How does a binder grip a surface where charged side chains lie interspersed with aromatic and aliphatic ones? Covering nonpolar groups is generally favorable, but taking water away from a charge carries a cost. That is the problem posed here by a DsrE/DsrF-like family protein from Bacillota, and the binder is a nanobody (VHH). All structures and binding effects described are computed with a model, not measured.

Target sequence: MTHYKVIFHVDEMDKWPLLITNTRNLLEALKDSKLEIEILANSIAVKNLISVESNEYKDTLLNLSKSVQFSACNNSLKALKIDPKDLYDFVKVVPSGVAELTIKQHQGFSYIKP

Starting nanobody: QVQLVESGGGVVQPGRSLRLSCAASGFTFSTHYLGWYRQAPGKQRELVASIRGLDGSINYADSVKGRFTISRDNSKNTMYLQMNSLKPEDTAVYYCAKLMIYYGEPIVDYWGQGTQVTVSS

In silico complex, binder last:
Amino acid sequence: MTHYKVIFHVDEMDKWPLLITNTRNLLEALKDSKLEIEILANSIAVKNLISVESNEYKDTLLNLSKSVQFSACNNSLKALKIDPKDLYDFVKVVPSGVAELTIKQHQGFSYIKP
Amino acid sequence: QVQLVESGGGVVQPGRSLRLSCAASGFTFSTHYLGWYRQAPGKQRELVASIRGLDGSINYADSVKGRFTISRDNSKNTMYLQMNSLKPEDTAVYYCAKLMIYYGEPIVDYWGQGTQVTVSS
């Protein structure tokens, strides 16, 4: 069984809809394979991962979190004064987004930036 | 800074009740995933009960279902574990924990310091 590994990179707020669509399409297209997906947000895009009761993406992200790992760049959180403790409970904070992207590609993850 | 402070532990006789509290600070309590774990002497820590703010779900270990109740008071940032019909097997250090979801599975993000519960036979 082929094991696909993908890391998506989002750094703009307006790219979240395309990223979500691409992620869903990938899950369907490779549904018969072992698939590991991480979504890494940095820069302004980390704002979409703040846990609020009213967020147009909340239910979508919650559902995706069953199959996808969400990660946020801590350097971006610091720059925007976002407390990591205010993120959704399915978001992992990584020390540096660019380092995470580098490490995962070295580990054989395909890199996709919508 | 996340802080989780347990209280309410003590020594009780079998069949009696105890209520544990976990005061949480340093995060938005109402949307977070919290749980109670326990560790009996010589055993691994085990999940007792959890409550998830995002979807409202509550889970219990089979050994405590019907006897223990987890609840939260968002206005006080406090989670509770009501322990009824206590048995000697419930003797353990009880830990409050902040959980996260990692690839769909709950894992512990932060631990409290623990509070001792002793049920003397």

Numbering runs sequentially along each chain, not by an antibody scheme. In the starting model, the binder's Val2 and first loop, CDR1, meet the target around Lys85, Asp86 and Asp89. CDR2 covers target Leu62, Tyr88, Asp89 and Phe90, while CDR3 reaches from Asp89 to Lys92, Gln69 and Glu36. Each candidate makes swaps in the current lead, initially this nanobody, and is compared with it.

What does D55I do in CDR2, where the binder's Asp55 only grazes target Leu62?

Result: The candidate ranks far lower, and the model cannot place it reliably. A nearby leucine is evidently not reason enough to add a hydrophobic group; the aspartate may instead support the loop's turn.

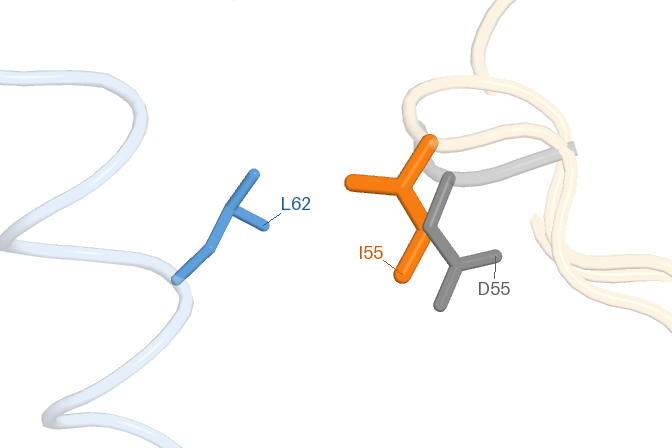
D55I beside target Leu62, with the old side chain gray, the new one orange and target residues blue. In every panel, a dashed line is a polar contact in that particular model; the text counts only contacts that most of the models share.

How does L54Y+Y102W fare? Binder Leu54 rests against target Leu62, Tyr88 and Phe90, and Tyr102 in CDR3 lies on target Gln69 and Lys92.

Result: The modelled interface deteriorates sharply, leaving no dependable binding arrangement. Either larger side chain might crowd its site, but their effects cannot be separated.

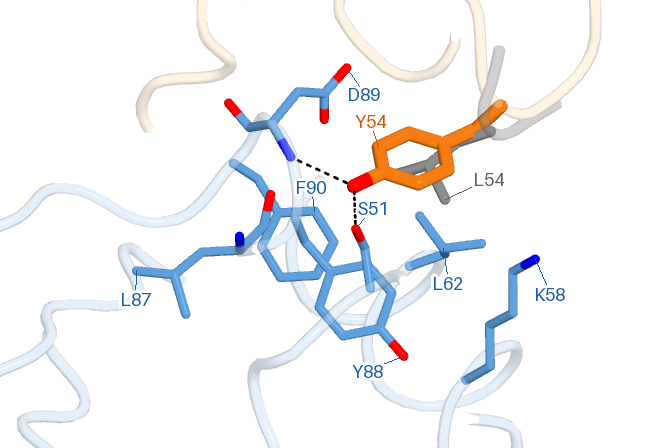
L54Y among target Lys58, Leu62, Tyr88 and Phe90.

Arg52 in the binder's CDR2 forms a salt bridge with target Asp89. What follows from R52K?

Result: This swap is expected to hurt greatly, and the nanobody's position becomes uncertain. Lysine keeps the positive charge, so arginine's longer reach or its flat, hydrogen-bonding guanidinium group probably matters.

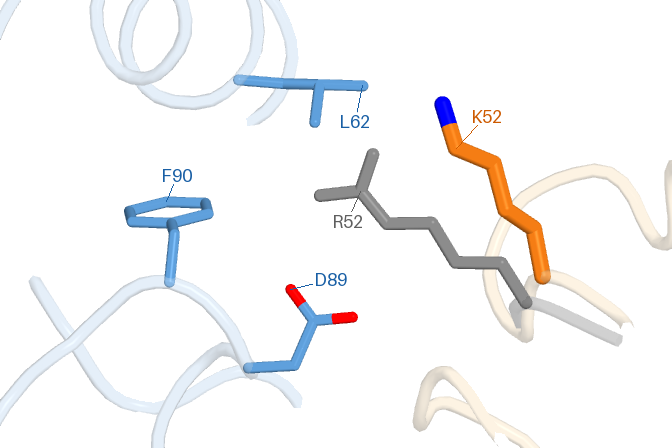
R52K near target Leu62, Asp89 and Phe90.

What happens with M100H, given that Met100 in CDR3 leans on target Lys92?

Result: It ranks lower, with no trustworthy placement. A polar ring may be a poor substitute for a flexible chain that can lie along the hydrocarbon part of a lysine.

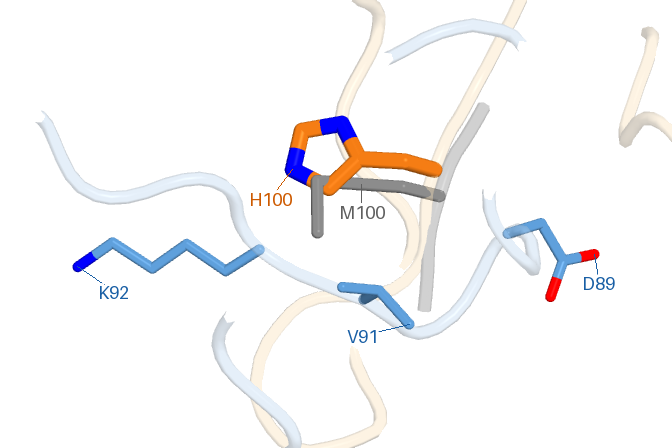
M100H with target Asp89, Val91 and Lys92.

Binder Ser30 in CDR1 has no lasting target contact, whereas Leu54 covers the target's Leu62, Tyr88 and Phe90. Where does S30Y+L54D rank?

Result: Far lower than the current lead, and no convincing complex emerges. Pressing a carboxylate against a hydrophobic patch is a plausible cause, although the new tyrosine could contribute.

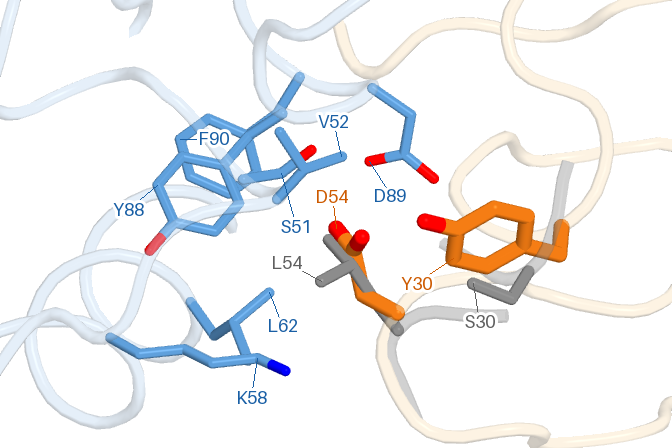
S30Y+L54D with target Val52, Leu62, Tyr88 and Phe90.

What is the effect of H32R+Y33F in CDR1? Binder His32 hydrogen-bonds to the backbone of target Lys85, and its neighbor Tyr33 sits against target Asp89.

Result: The pair is expected to hurt. The geometry is too uncertain to say whether the longer, charged arginine or the missing hydroxyl is responsible.

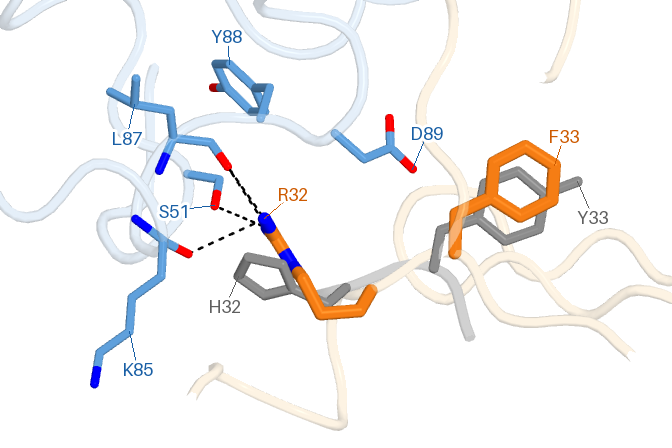
H32R+Y33F near target Lys85, Tyr88 and Asp89.

How does the interface respond to M100Y, which puts a phenol ring where binder Met100 meets target Lys92?

Result: The modelled interface deteriorates severely, and the binder finds no settled position. The rigid ring may need more room than this spot offers.

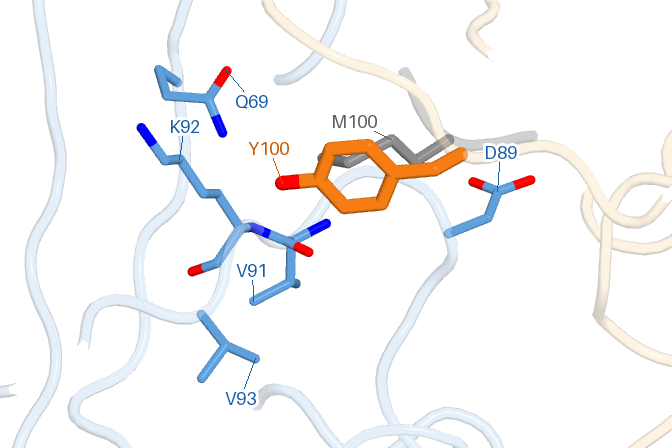
M100Y with target Gln69, Asp89, Val91 and Lys92.

Ile101 in CDR3 touches target Phe90 and makes a backbone-to-backbone hydrogen bond with target Asp89. What does I101R bring?

Result: The candidate ranks lower and cannot be positioned with confidence. A long, charged side chain probably suits the phenyl ring's surroundings less well than a compact nonpolar one.

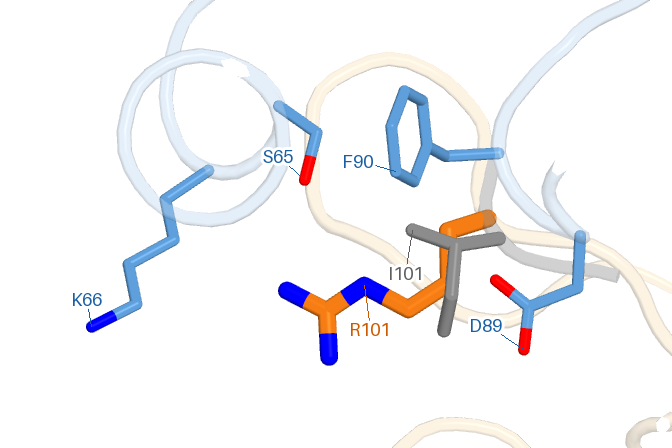
I101R near target Ser65, Asp89 and Phe90.

What about I101V, which trims one carbon from that same binder isoleucine beside target Asp89 and Phe90?

Result: This candidate ranks higher and becomes the current lead. Val101 keeps both the backbone bond and the Phe90 contact. Elsewhere, binder Ser30 gains a hydrogen bond to target Glu53, binder Thr31 settles against that glutamate, and binder Leu54 gains a backbone hydrogen bond with target Lys58. The smaller side chain may let the other loops seat more closely.

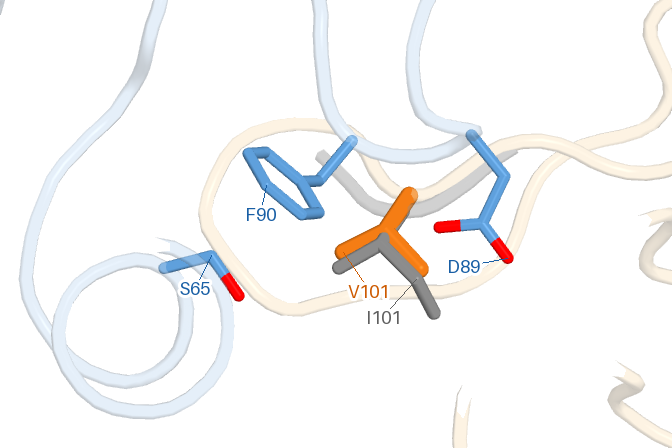
I101V beside target Ser65, Asp89 and Phe90.

With Val101 carried forward, what comes of M100E, placing a negative charge where binder Met100 contacts target Lys92?

Result: The swap is expected to hurt. Glu100 makes no salt bridge with the lysine and merely brushes target Asp89, while the recently gained contacts with target Glu53 and Lys58 disappear. Lost packing and repulsion from Asp89 are both possible reasons.

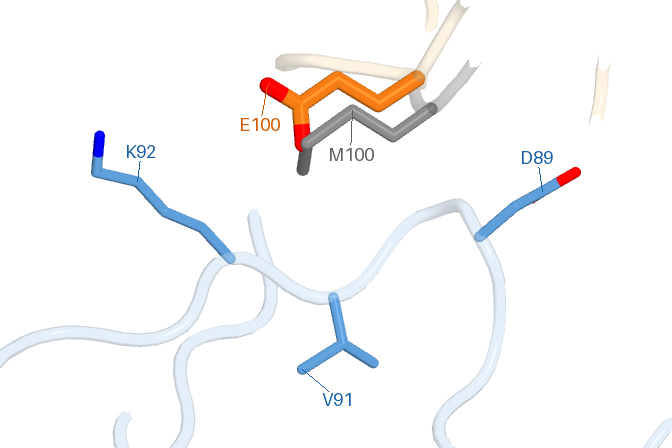
M100E alongside target Asp89, Val91 and Lys92.

How does Y33F+V101I compare? Binder Tyr33 lies against target Asp89, while binder Val101 bonds to that residue's backbone and touches target Phe90.

Result: It ranks lower. Phe33 and Ile101 preserve the local contacts, but those with target Glu53 and Lys58 are lost. This mirrors the earlier single swap at 101, so restoring isoleucine may be enough to explain the decline; the hydroxyl's role stays unresolved.

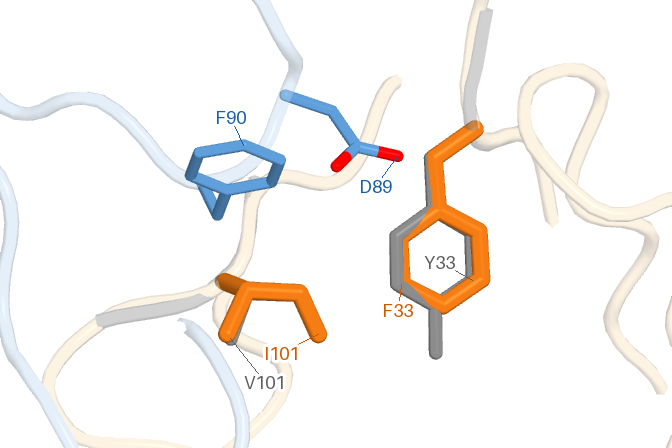
Y33F+V101I with target Asp89 and Phe90.

What does M100L change, exchanging the binder methionine on target Lys92 for a branched nonpolar residue?

Result: The ranking is essentially unchanged, and the current lead keeps Met100. Leu100 rests on target Asp89 instead, suggesting that an aliphatic chain of similar size is acceptable even with a different partner.

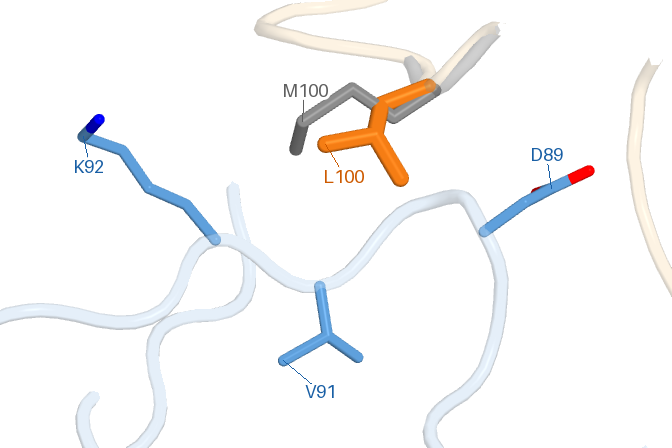
M100L near target Asp89, Val91 and Lys92.

Leu34 in CDR1 makes no persistent target contact, and binder Tyr102 lies across target Gln69 and Lys92. What is predicted for L34M+Y102F?

Result: The modelled interface deteriorates. Met34 likewise stays off the target and Phe102 retains the tyrosine's partners, yet the contacts with target Glu53 and Lys58 vanish. The swapped residues' own contacts do not explain this.

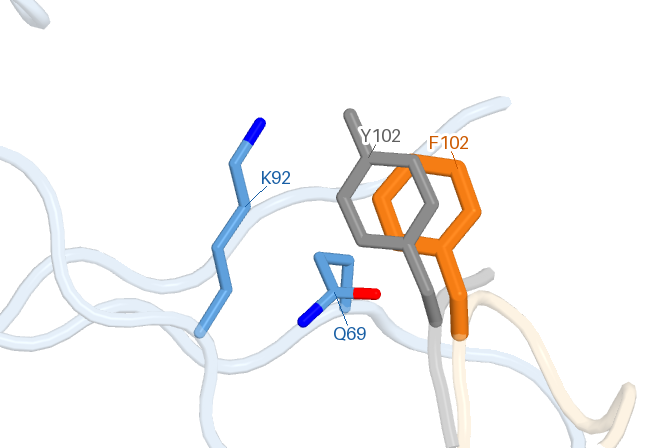
Y102F against target Gln69 and Lys92.

How does Y102F+Y103W fare? Binder Tyr102 touches target Gln69 and Lys92; binder Tyr103 rests on target Glu36 and Gln69, with a backbone hydrogen bond to the latter.

Result: The pair is expected to help, and both swaps join the current lead. Each position keeps its contacts, and Trp103 also reaches target Ile37 and Glu38, although the Glu53 contacts and binder Val2's contact with target Lys85 drop away. The broader indole covering more of the target strand is a likely explanation, but neither swap is tested alone.

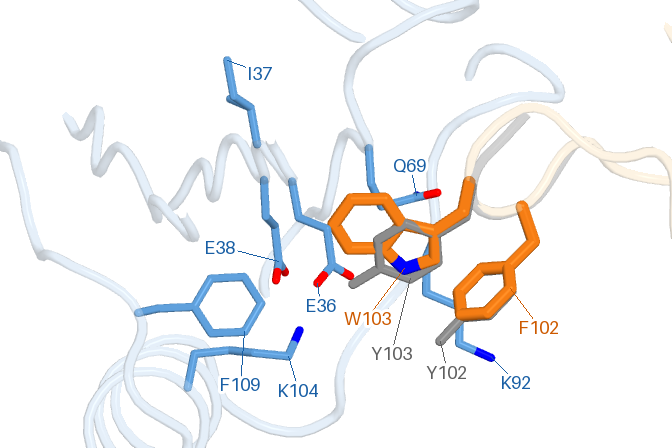
Y102F+Y103W with target Glu36, Ile37, Glu38, Gln69 and Lys92.

On this background, what does M100F do to the site where binder Met100 meets target Lys92?

Result: The candidate ranks lower. Phe100 only skims target Asp89 and Lys92. Taken with histidine and tyrosine, this suggests that rings fit poorly here whatever their polarity.

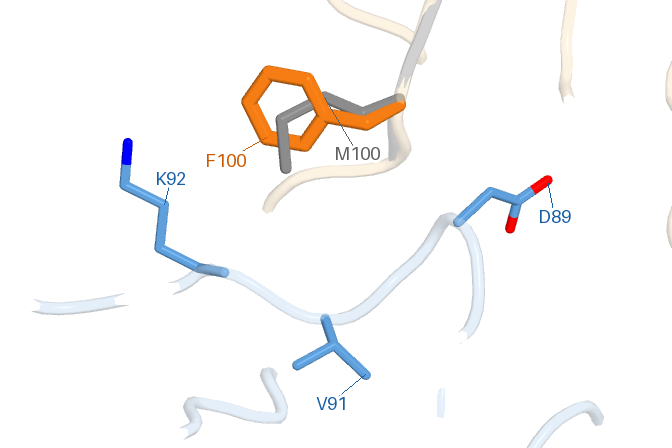
M100F beside target Asp89, Val91 and Lys92.

What follows from L54G+W103Y? Binder Leu54 covers target Leu62, Tyr88 and Phe90, while binder Trp103 spans target Glu36 to Glu38 and both touches and hydrogen-bonds to Gln69.

Result: The modelled interface deteriorates drastically, with no reliable arrangement left to inspect. Both swaps remove packing surface, and glycine may also loosen CDR2. Since earlier leads accommodate Tyr103, losing the leucine is the stronger suspect.

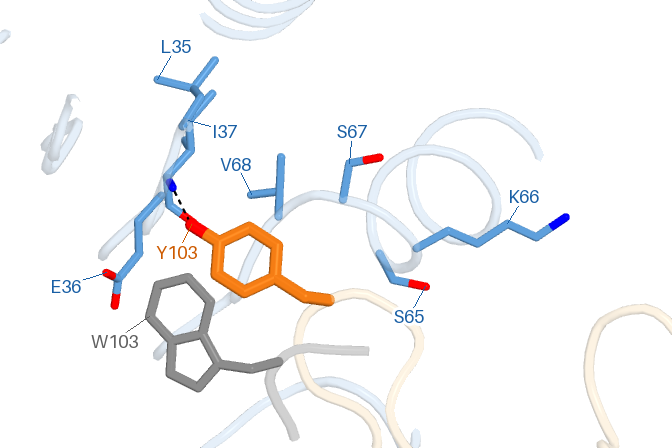
W103Y near target Glu36, Ile37, Ser65 and Val68.

Binder His32 hydrogen-bonds to the backbone of target Lys85. What is the effect of H32L, which makes that side chain nonpolar?

Result: The modelled interface improves, and this candidate becomes the current lead. Leu32 has no sustained target contact, but binder Thr28 now touches target Val52. The benefit may be indirect, perhaps through the shape of CDR1; the contacts alone do not settle it.

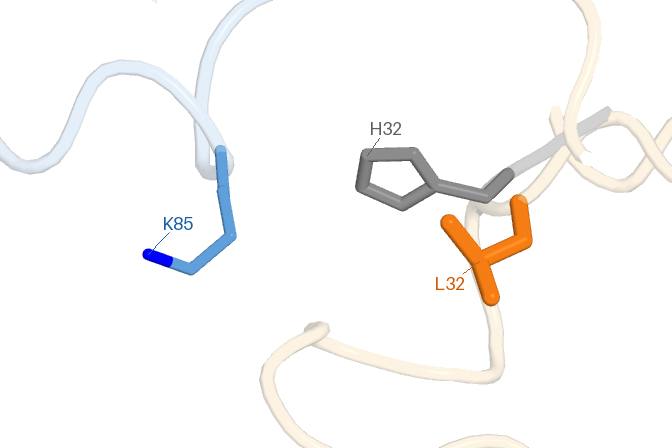
H32L next to target Lys85.

The best design overall carries H32L+I101V+Y102F+Y103W and ranks far higher than the starting nanobody, with a confidently predicted interface.

Final sequence: QVQLVESGGGVVQPGRSLRLSCAASGFTFSTLYLGWYRQAPGKQRELVASIRGLDGSINYADSVKGRFTISRDNSKNTMYLQMNSLKPEDTAVYYCAKLMVFWGEPIVDYWGQGTQVTVSS

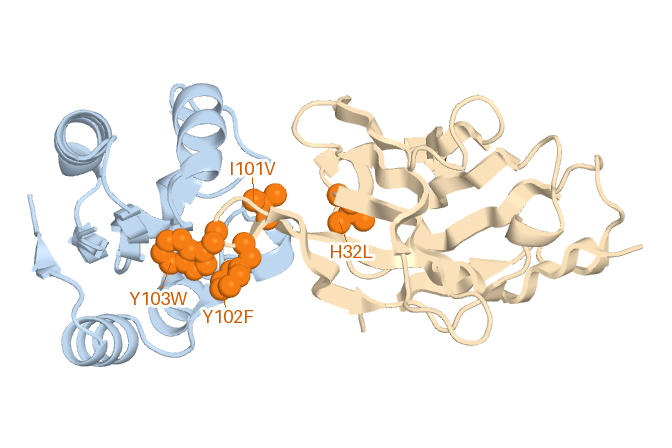
The whole final complex, with the target pale blue, the binder pale orange and side chains that differ from the start as orange spheres.

The predictions favor a binder centered on target Asp89 and Phe90. In CDR2, that means Arg52 for the salt bridge and Leu54 on the hydrophobic patch of target Leu62, Tyr88 and Phe90. In CDR3, they favor a small valine at 101 with its backbone bonded to Asp89, methionine or leucine at 100, and the aromatic pair Phe102 and Trp103 over target Lys92, Gln69 and Glu36 to Glu38. At the other side of the final interface, binder Val2 and Phe27 meet target Lys85, binder Thr28 hydrogen-bonds to target Asp86, and binder Tyr33 rests on Asp89. Leucine is preferred to histidine at binder position 32, despite the lost hydrogen bond.

The same predictions argue against lysine at binder position 52, isoleucine at 55, rings or glutamate at 100, and arginine at 101. Replacing Leu54 also looks risky: every candidate that does so ranks far lower, though each carries a second swap.